The target is a LytR/AlgR family response regulator transcription factor from Bacteroidota, possibly just one domain of the full protein.

Target sequence: MIRINLNEISYIESLSDYLKIHTSSNPVVIRETISNIEKELPDSKFIRTHRSFIVSLAALESYTNEYLEVKGKAIPISRSYKSSVLEKLEKWSVQ

Starting design, a 65-residue minibinder: QKPEPQLFIRAFYDENGKEIQGFGILEFDENGKPYVSVQVNDEKYYDKMREIILAKVEEWLKEQQ

In silico complex, binder last:
């Protein structure tokens, strides 16, 4: 049994049949689909930016129209996700 | 204060050696009441996976008190 505090997750990367969950410590690898984890993650804390990426809003350092910066890494925003991501980020950044 | 939300990950093997993977997410509502959602990679095993995850959630919640 693995337990992860959701507030320690920075981003989630899909690699073939596996998810790599990046945390404040070592990453955790699980056999799961990004769509299934997205459904259950709180949408107030996480945002899907790409078919292969989910980002924690608490870990977001900066963003542009093309990527989110998390832990010094640029996480892409794919074309199909741009409108929803930018709208959500605008609402999140306003008090 | 509410505890922080948690992700629980569990795997087991069925009688045929198939790996059954699942996860649960523990969240808390506005009143601090816990609730859990569960997903499993084979719906035949949903009830078993949920039972296992809820037992671990309950154990963890007792440790937080």
């Amino acid at each position: 049994m693995i337990r992860i505090n959701l507030n320690e997750i920075s981003y989630i990367e899909s690699l073939s049949d596996y998810l790599k969950i990046h945390t404040s410590s070592n990453p955790v690898v699980i056999r799961e689909t990004i769509s299934n984890i997205e459904k259950e993650l709180p949408d107030s804390k996480f945002i899907r930016t790409h078919r292969s990426f989910i980002v924690s809003l608490a870990a977001l350092e900066s963003y542009t129209n093309e990527y989110l910066e998390v832990k010094g890494k640029a996480i892409p925003i794919s074309r199909s996700y741009k409108s929803s991501v930018l709208e959500k980020l605008e609402k999140w950044s306003v008090q | 204060q509410k505890p922080e939300p948690q992700l629980f990950i569990r795997a087991f093997y069925d009688e045929n050696g198939k790996e059954i993977q699942g996860f649960g997410i523990l969240e808390f509502d506005e009143n601090g009441k816990p609730y859990v959602s569960v997903q499993v990679n084979d719906e035949k095993y949903y009830d078993k996976m949920r039972e296992i995850i809820l037992a671990k959630v309950e154990e963890w919640l007792k440790e937080q008190q």

The site on the target includes the strand from Ile2 to Asn5, another strand carrying Ile30, and a helix bearing Asn36, Ile37 and Glu40. The binder lays its first strand alongside the target's Ile2 and Ile4, while its second and third strands face that helix.

All structures and outcomes here come from computer prediction, and none has been confirmed by experiment. Each design adds mutations to the reference, the best binder so far, and is compared with it.

What do F8Y and E27A do to the starting design?

Result: The design comes out far behind in the prediction. Tyr8 lies against the target's Met1 and Arg3 just as Phe8 does, while Ala27 gives up the glutamate's contact with the target's Pro42. The binder's Pro5 also leaves the target's Lys45. These small changes do not readily explain so large a drop.

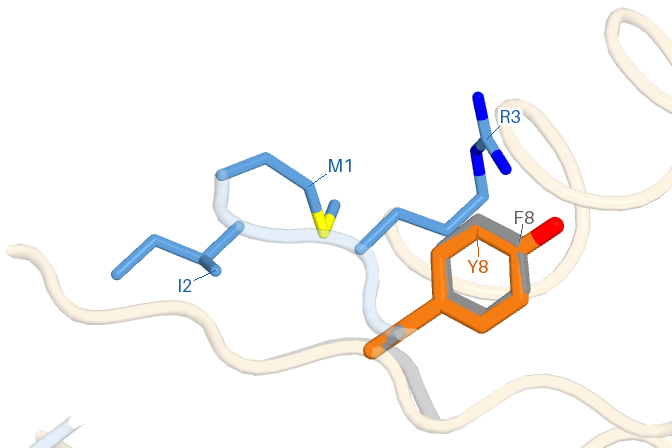
F8Y beside the target's Met1, Ile2 and Arg3, with the old side chain gray, the new one orange and target residues blue. Only one of the repeated predictions is pictured each time, with dashes for its possible hydrogen bonds; the text follows the consensus of the predictions, so the two can differ.

How does the binder fare with Q6A and S37N?

Result: This pair comes out behind. Ala6 cannot make the glutamine's hydrogen bond to the target's Arg3, and the binder's nearby Glu4 loses its bond to the target's Asn5. Asn37 preserves the serine's bond to the target's Glu40, so the thinner polar network around position 6 is the likelier cause.

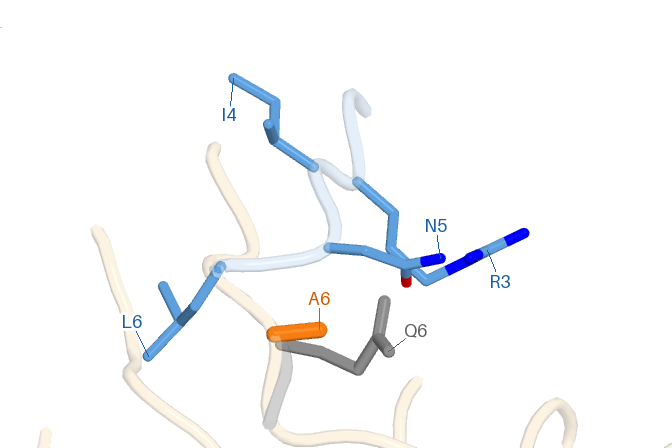
Q6A with the target's Arg3, Ile4, Asn5 and Leu6.

What happens with F8I and I9V, neighbours on the first strand?

Result: The prediction puts the design behind. Ile8 touches the target's Met1 but, unlike the phenyl ring, misses Arg3. Val9 keeps the backbone hydrogen bond to the target's Ile2 while losing its packing against that residue. Both side chains shrink, and their effects cannot be separated here.

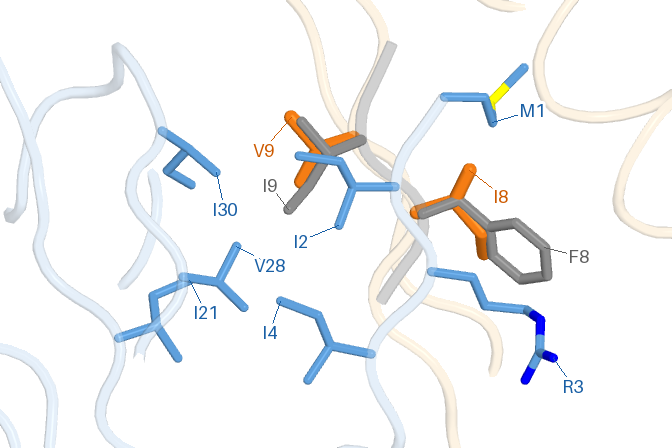
F8I and I9V with target residues including Met1, Ile2, Arg3 and Ile30.

Where do Q6W and E27L leave the design?

Result: It falls far behind. Trp6 spreads over the target's Arg3, Ile4 and Asn5 but lacks the glutamine's hydrogen bond to Arg3, and the binder's Glu4 stops bonding to the target's Asn7. Leu27 still meets the target's Pro42. As with Ala6, lost polar bonds may be the cost, which extra bulk does not appear to repay.

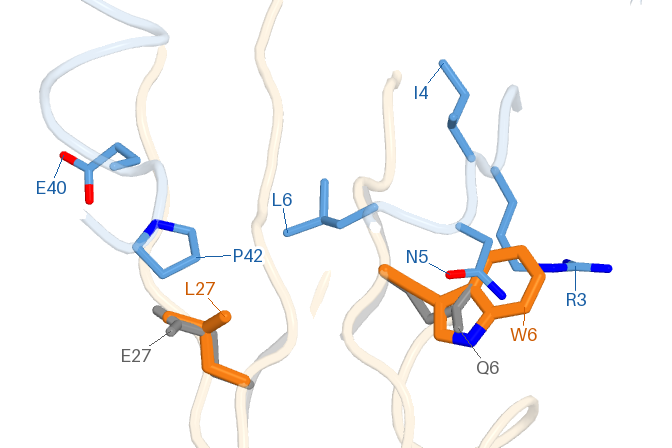
Q6W and E27L with target residues including Arg3, Asn5 and Pro42.

What is the effect of L7M with K56A?

Result: The design comes out ahead and becomes the reference, so both mutations carry forward. Met7 keeps the backbone bond to the target's Ile4 and the contact with Ile37, while shifting its packing from Ile4 to Leu6. A flexible, unbranched side chain may suit this hydrophobic patch better. Ala56, in the binder's helix, drops the lysine's contact with the target's Met1, and either mutation could supply the gain.

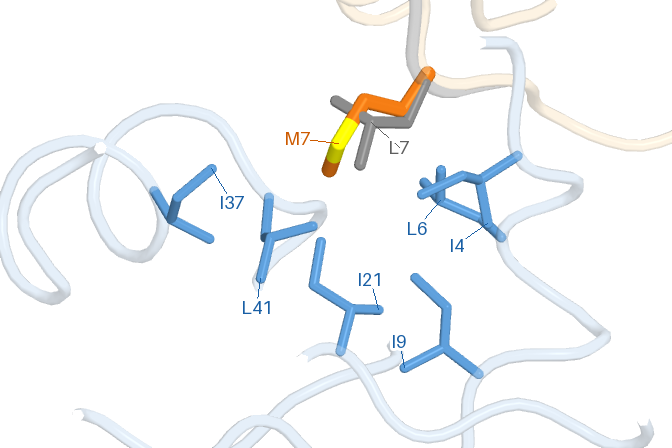
L7M among target residues including Ile4, Leu6, Ile21 and Ile37.

How do R10V and Q21L compare with the reference?

Result: They come out behind. In the reference, the binder's Arg10 and Gln21 hydrogen-bond to the target's backbone at Ile2 and Arg31, respectively. Neither hydrophobic replacement can do so: Val10 only touches the target's Met1, and Leu21 moves against Glu32. The binder's Ser37 also loses its bond to the target's Glu40, so the combined polar losses may explain the decline.

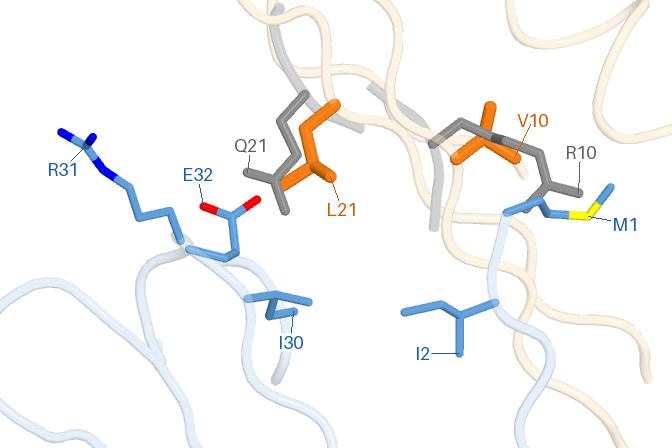
R10V and Q21L with target residues including Met1, Ile2, Arg31 and Glu32.

What follows from I9V, R10A and E19S?

Result: The prediction is about level, and the reference stays. Val9 loses packing with the target's Ile2 and Ile4 but holds Ile30 and the backbone bond. Ala10 forfeits the arginine's hydrogen bond, and Ser19 gives up only a glancing contact with the target's Arg31. The binder's Phe8 and Ala56 pick up the target's Met1, perhaps compensating. Neither Ile9 nor Arg10 appears indispensable in the binder.

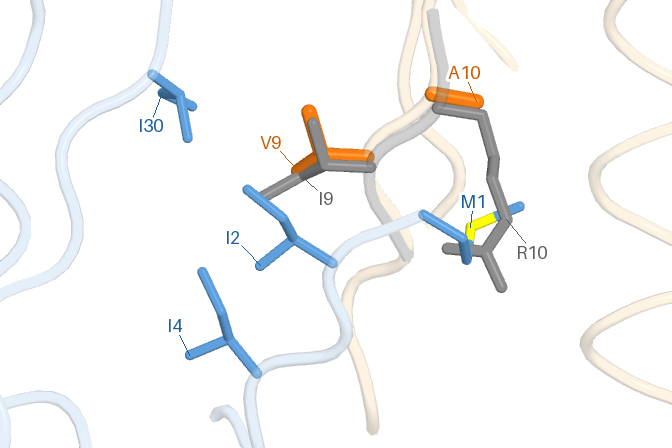
I9V and R10A with the target's Met1, Ile2, Ile4 and Ile30.

What about R10K, E27A and Q39R together?

Result: This design also ties, roughly, and is not kept. The binder's Arg39 forms a salt bridge with the target's Glu40 and a hydrogen bond to Asn36, but sits near the target's Lys39, whose like charge may offset them. Lys10 loses the bond to the target's Ile2, and Ala27 only grazes Pro42. E27A is tolerated here, which raises suspicion of F8Y in the first design, though the backgrounds differ.

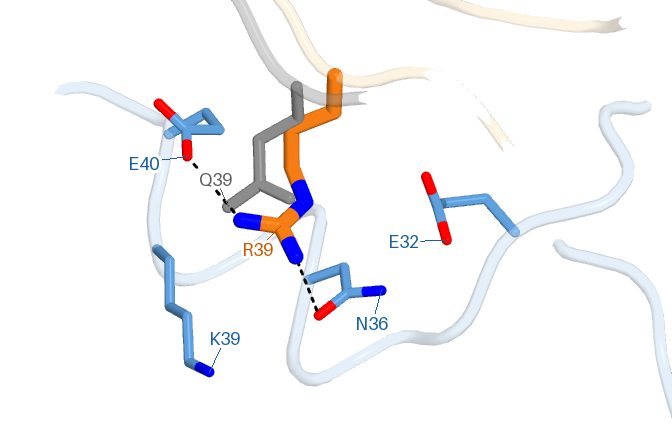
Q39R with the target's Glu32, Asn36, Lys39 and Glu40.

How does the interface respond to E4F and I25W?

Result: The design lands far behind. Phe4, in the binder's loop, rests against the target's Leu6, Asn7 and Lys45 but cannot replace the glutamate's hydrogen bonds to Asn5 and Asn7. Trp25 reaches the target's Ile37 and Leu41, while the binder's Phe23 loses Ile37 and its Met7 loses Leu6. Missing bonds and crowding by the tryptophan are both plausible causes.

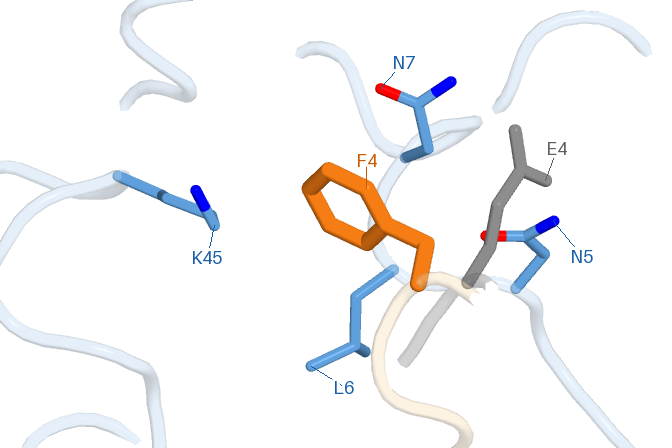
E4F with the target's Asn5, Leu6, Asn7 and Lys45.

What comes of R10A, F23Y and S37Y?

Result: In the prediction, the trio is far behind. Tyr23 gains a hydrogen bond to the target's Glu32 but leaves Asn36 and Glu40. Tyr37 hardly reaches the target's Glu40, to which the small serine bonds directly. Ala10 again loses the bond to the target's Ile2, but has already appeared in a level design, so suspicion falls more on the tyrosines.

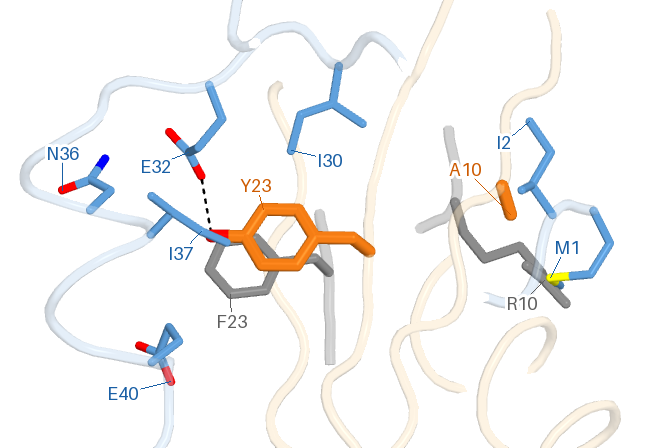
F23Y and R10A with target residues including Met1, Ile2, Glu32 and Ile37.

Do Q21Y and Q39G change the picture?

Result: The design comes out about even, leaving the reference in place. Tyr21 trades the hydrogen bond to the target's Arg31 backbone for packing against Ile30, and Gly39 lets go of the target's Glu40. Meanwhile the binder's Asn41 gains hydrogen bonds with the target's Arg31 and Esub32, which may balance the losses.

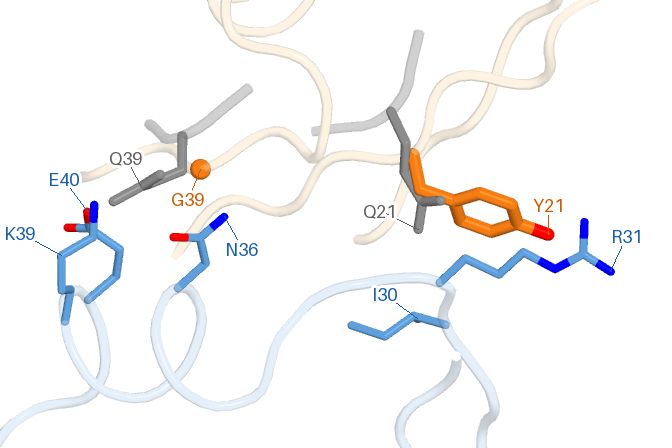
Q21Y and Q39G with target residues including Ile30, Arg31 and Glu40.

How do M7H and E27D fare?

Result: They come out far behind, and the model cannot place the binder reliably, so there are no new contacts to read. Histidine would put a polar ring where the binder's Met7 meets the target's Leu6 and Ile37, a likely mismatch. Asp27 shortens the side chain facing the target's Pro42 and may contribute.

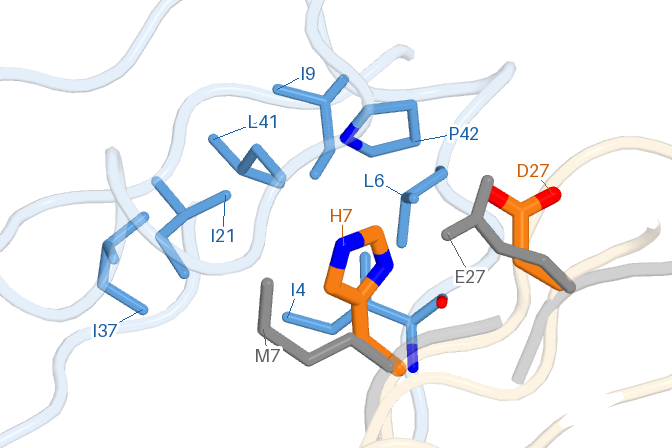
M7H and E27D, overlaid on the reference's pose, with target residues including Leu6, Ile37 and Pro42.

What do E4D, Q21E and F23Y do in combination?

Result: The prediction puts this design ahead, and all three mutations enter the new reference. The shorter Asp4 keeps the hydrogen bonds to the target's Asn5 and Asn7, and Glu21 keeps the bond to the backbone of Arg31. Tyr23 lies against the target's Ile30 and Ile37 while its hydroxyl can bond to Glu32, and the binder's Met7 shifts toward the target's Ile21. No mutation can take sole credit, but F23Y is evidently acceptable here, which points to S37Y in the earlier drop.

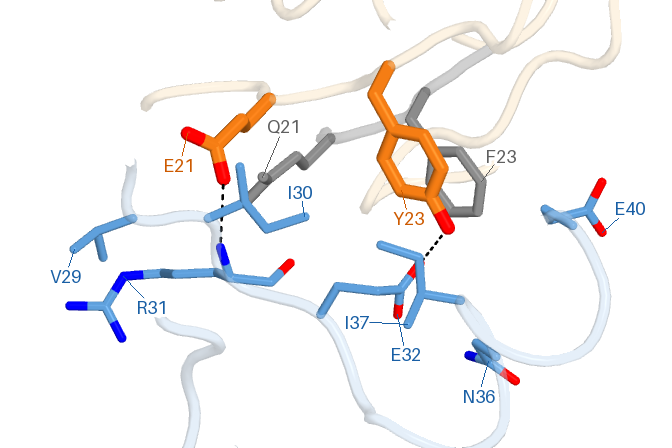
F23Y and Q21E with target residues including Ile30, Arg31, Glu32 and Ile37.

What if D4E and M7L restore two starting residues?

Result: The design drops far behind. Glu4 bonds to the target's Asn5 and Asn7 just as Asp4 does. Leu7 retains the backbone bond but rests against the target's Ile4 instead of Ile21. Together with the earlier gain from the design containing L7M, this suggests that methionine fits better, although the contacts hardly account for the size of the loss.

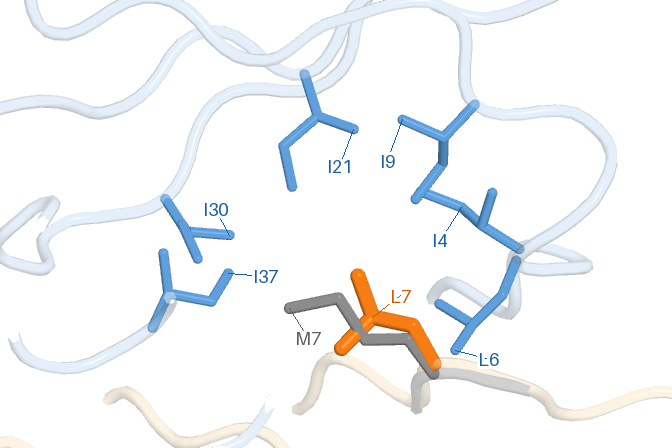
M7L among target residues including Ile4, Leu6, Ile21 and Ile37.

Where do D4Q, Y23H and E27Y place the binder?

Result: It comes out far behind. Gln4 bonds to the target's Lys45 instead of Asn5 and Asn7. His23 loses the target's Ile30 and switches its hydrogen bond from Glu32 to Glu40. Tyr27 leaves the target's Pro42 to bond with the backbone of Glu40, while the binder's Ser37 loses its own bond to that residue. The new bonds seem poor substitutes for the old.

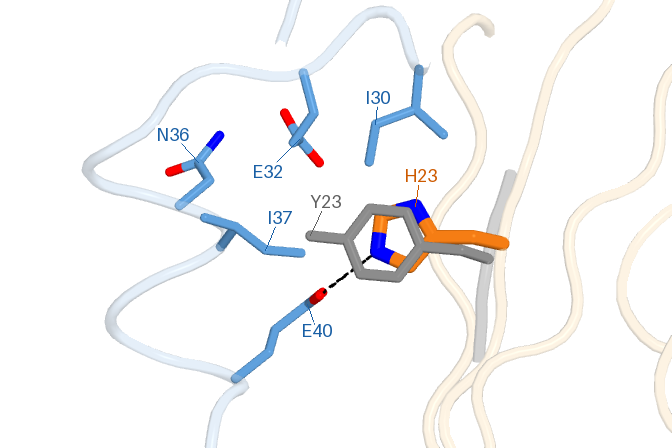
Y23H with target residues including Ile30, Glu32, Ile37 and Glu40.

What happens with I9E and Q39E?

Result: The prediction leaves this design far behind, with no trustworthy binding position. Glu9 would push a charge between the target's hydrophobic Ile2 and Ile30. Glu39 would face the target's Glu40, replacing a hydrogen-bonding amide with a repelling charge. Either could upset the interface.

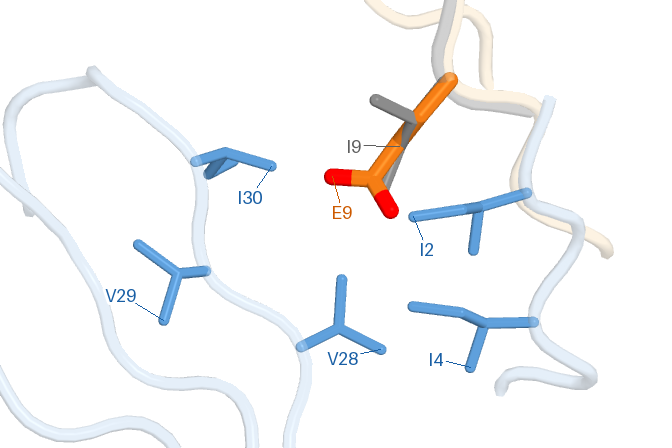
I9E, overlaid on the reference's pose, with target residues including Ile2, Ile4 and Ile30.

The best design overall carries E4D, L7M, Q21E, F23Y and K56A. It comes out far ahead of the starting design in the prediction, and its interface is modelled with confidence.

Final sequence: QKPDPQMFIRAFYDENGKEIEGYGILEFDENGKPYVSVQVNDEKYYDKMREIILAAVEEWLKEQQ

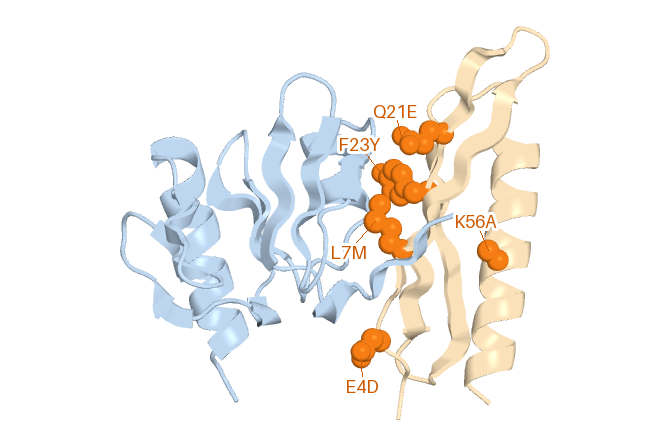
The final complex, with the target pale blue, the binder pale orange and side chains that differ from the start as orange spheres.

The predictions favor a binder whose residues 5, 7 and 9 pair, backbone to backbone, with the target's Leu6, Ile4 and Ile2. Along that stretch, they favor methionine at 7, phenylalanine at 8 and a branched hydrophobic residue at 9. Polar partners suit the target's Arg3, Asn5 and Asn7, with glutamine at binder position 6 and an acid, preferably aspartate, at 4. Across the sheet, the favored set is tyrosine at 23, reaching the target's Ile30, Glu32 and Ile37, isoleucine at 25, and a small hydrogen-bonding serine at 37 facing the target's Glu40. Binder positions 10, 19, 21 and 39 appear more forgiving, and 56 needs no long side chain.

Because mutations are tested in groups, the cautions are inferences. The predictions argue against polar or charged residues at binder positions 7 and 9, large rings at 4, 6, 25 and 37, and an acid at 39, opposite the target's Glu40.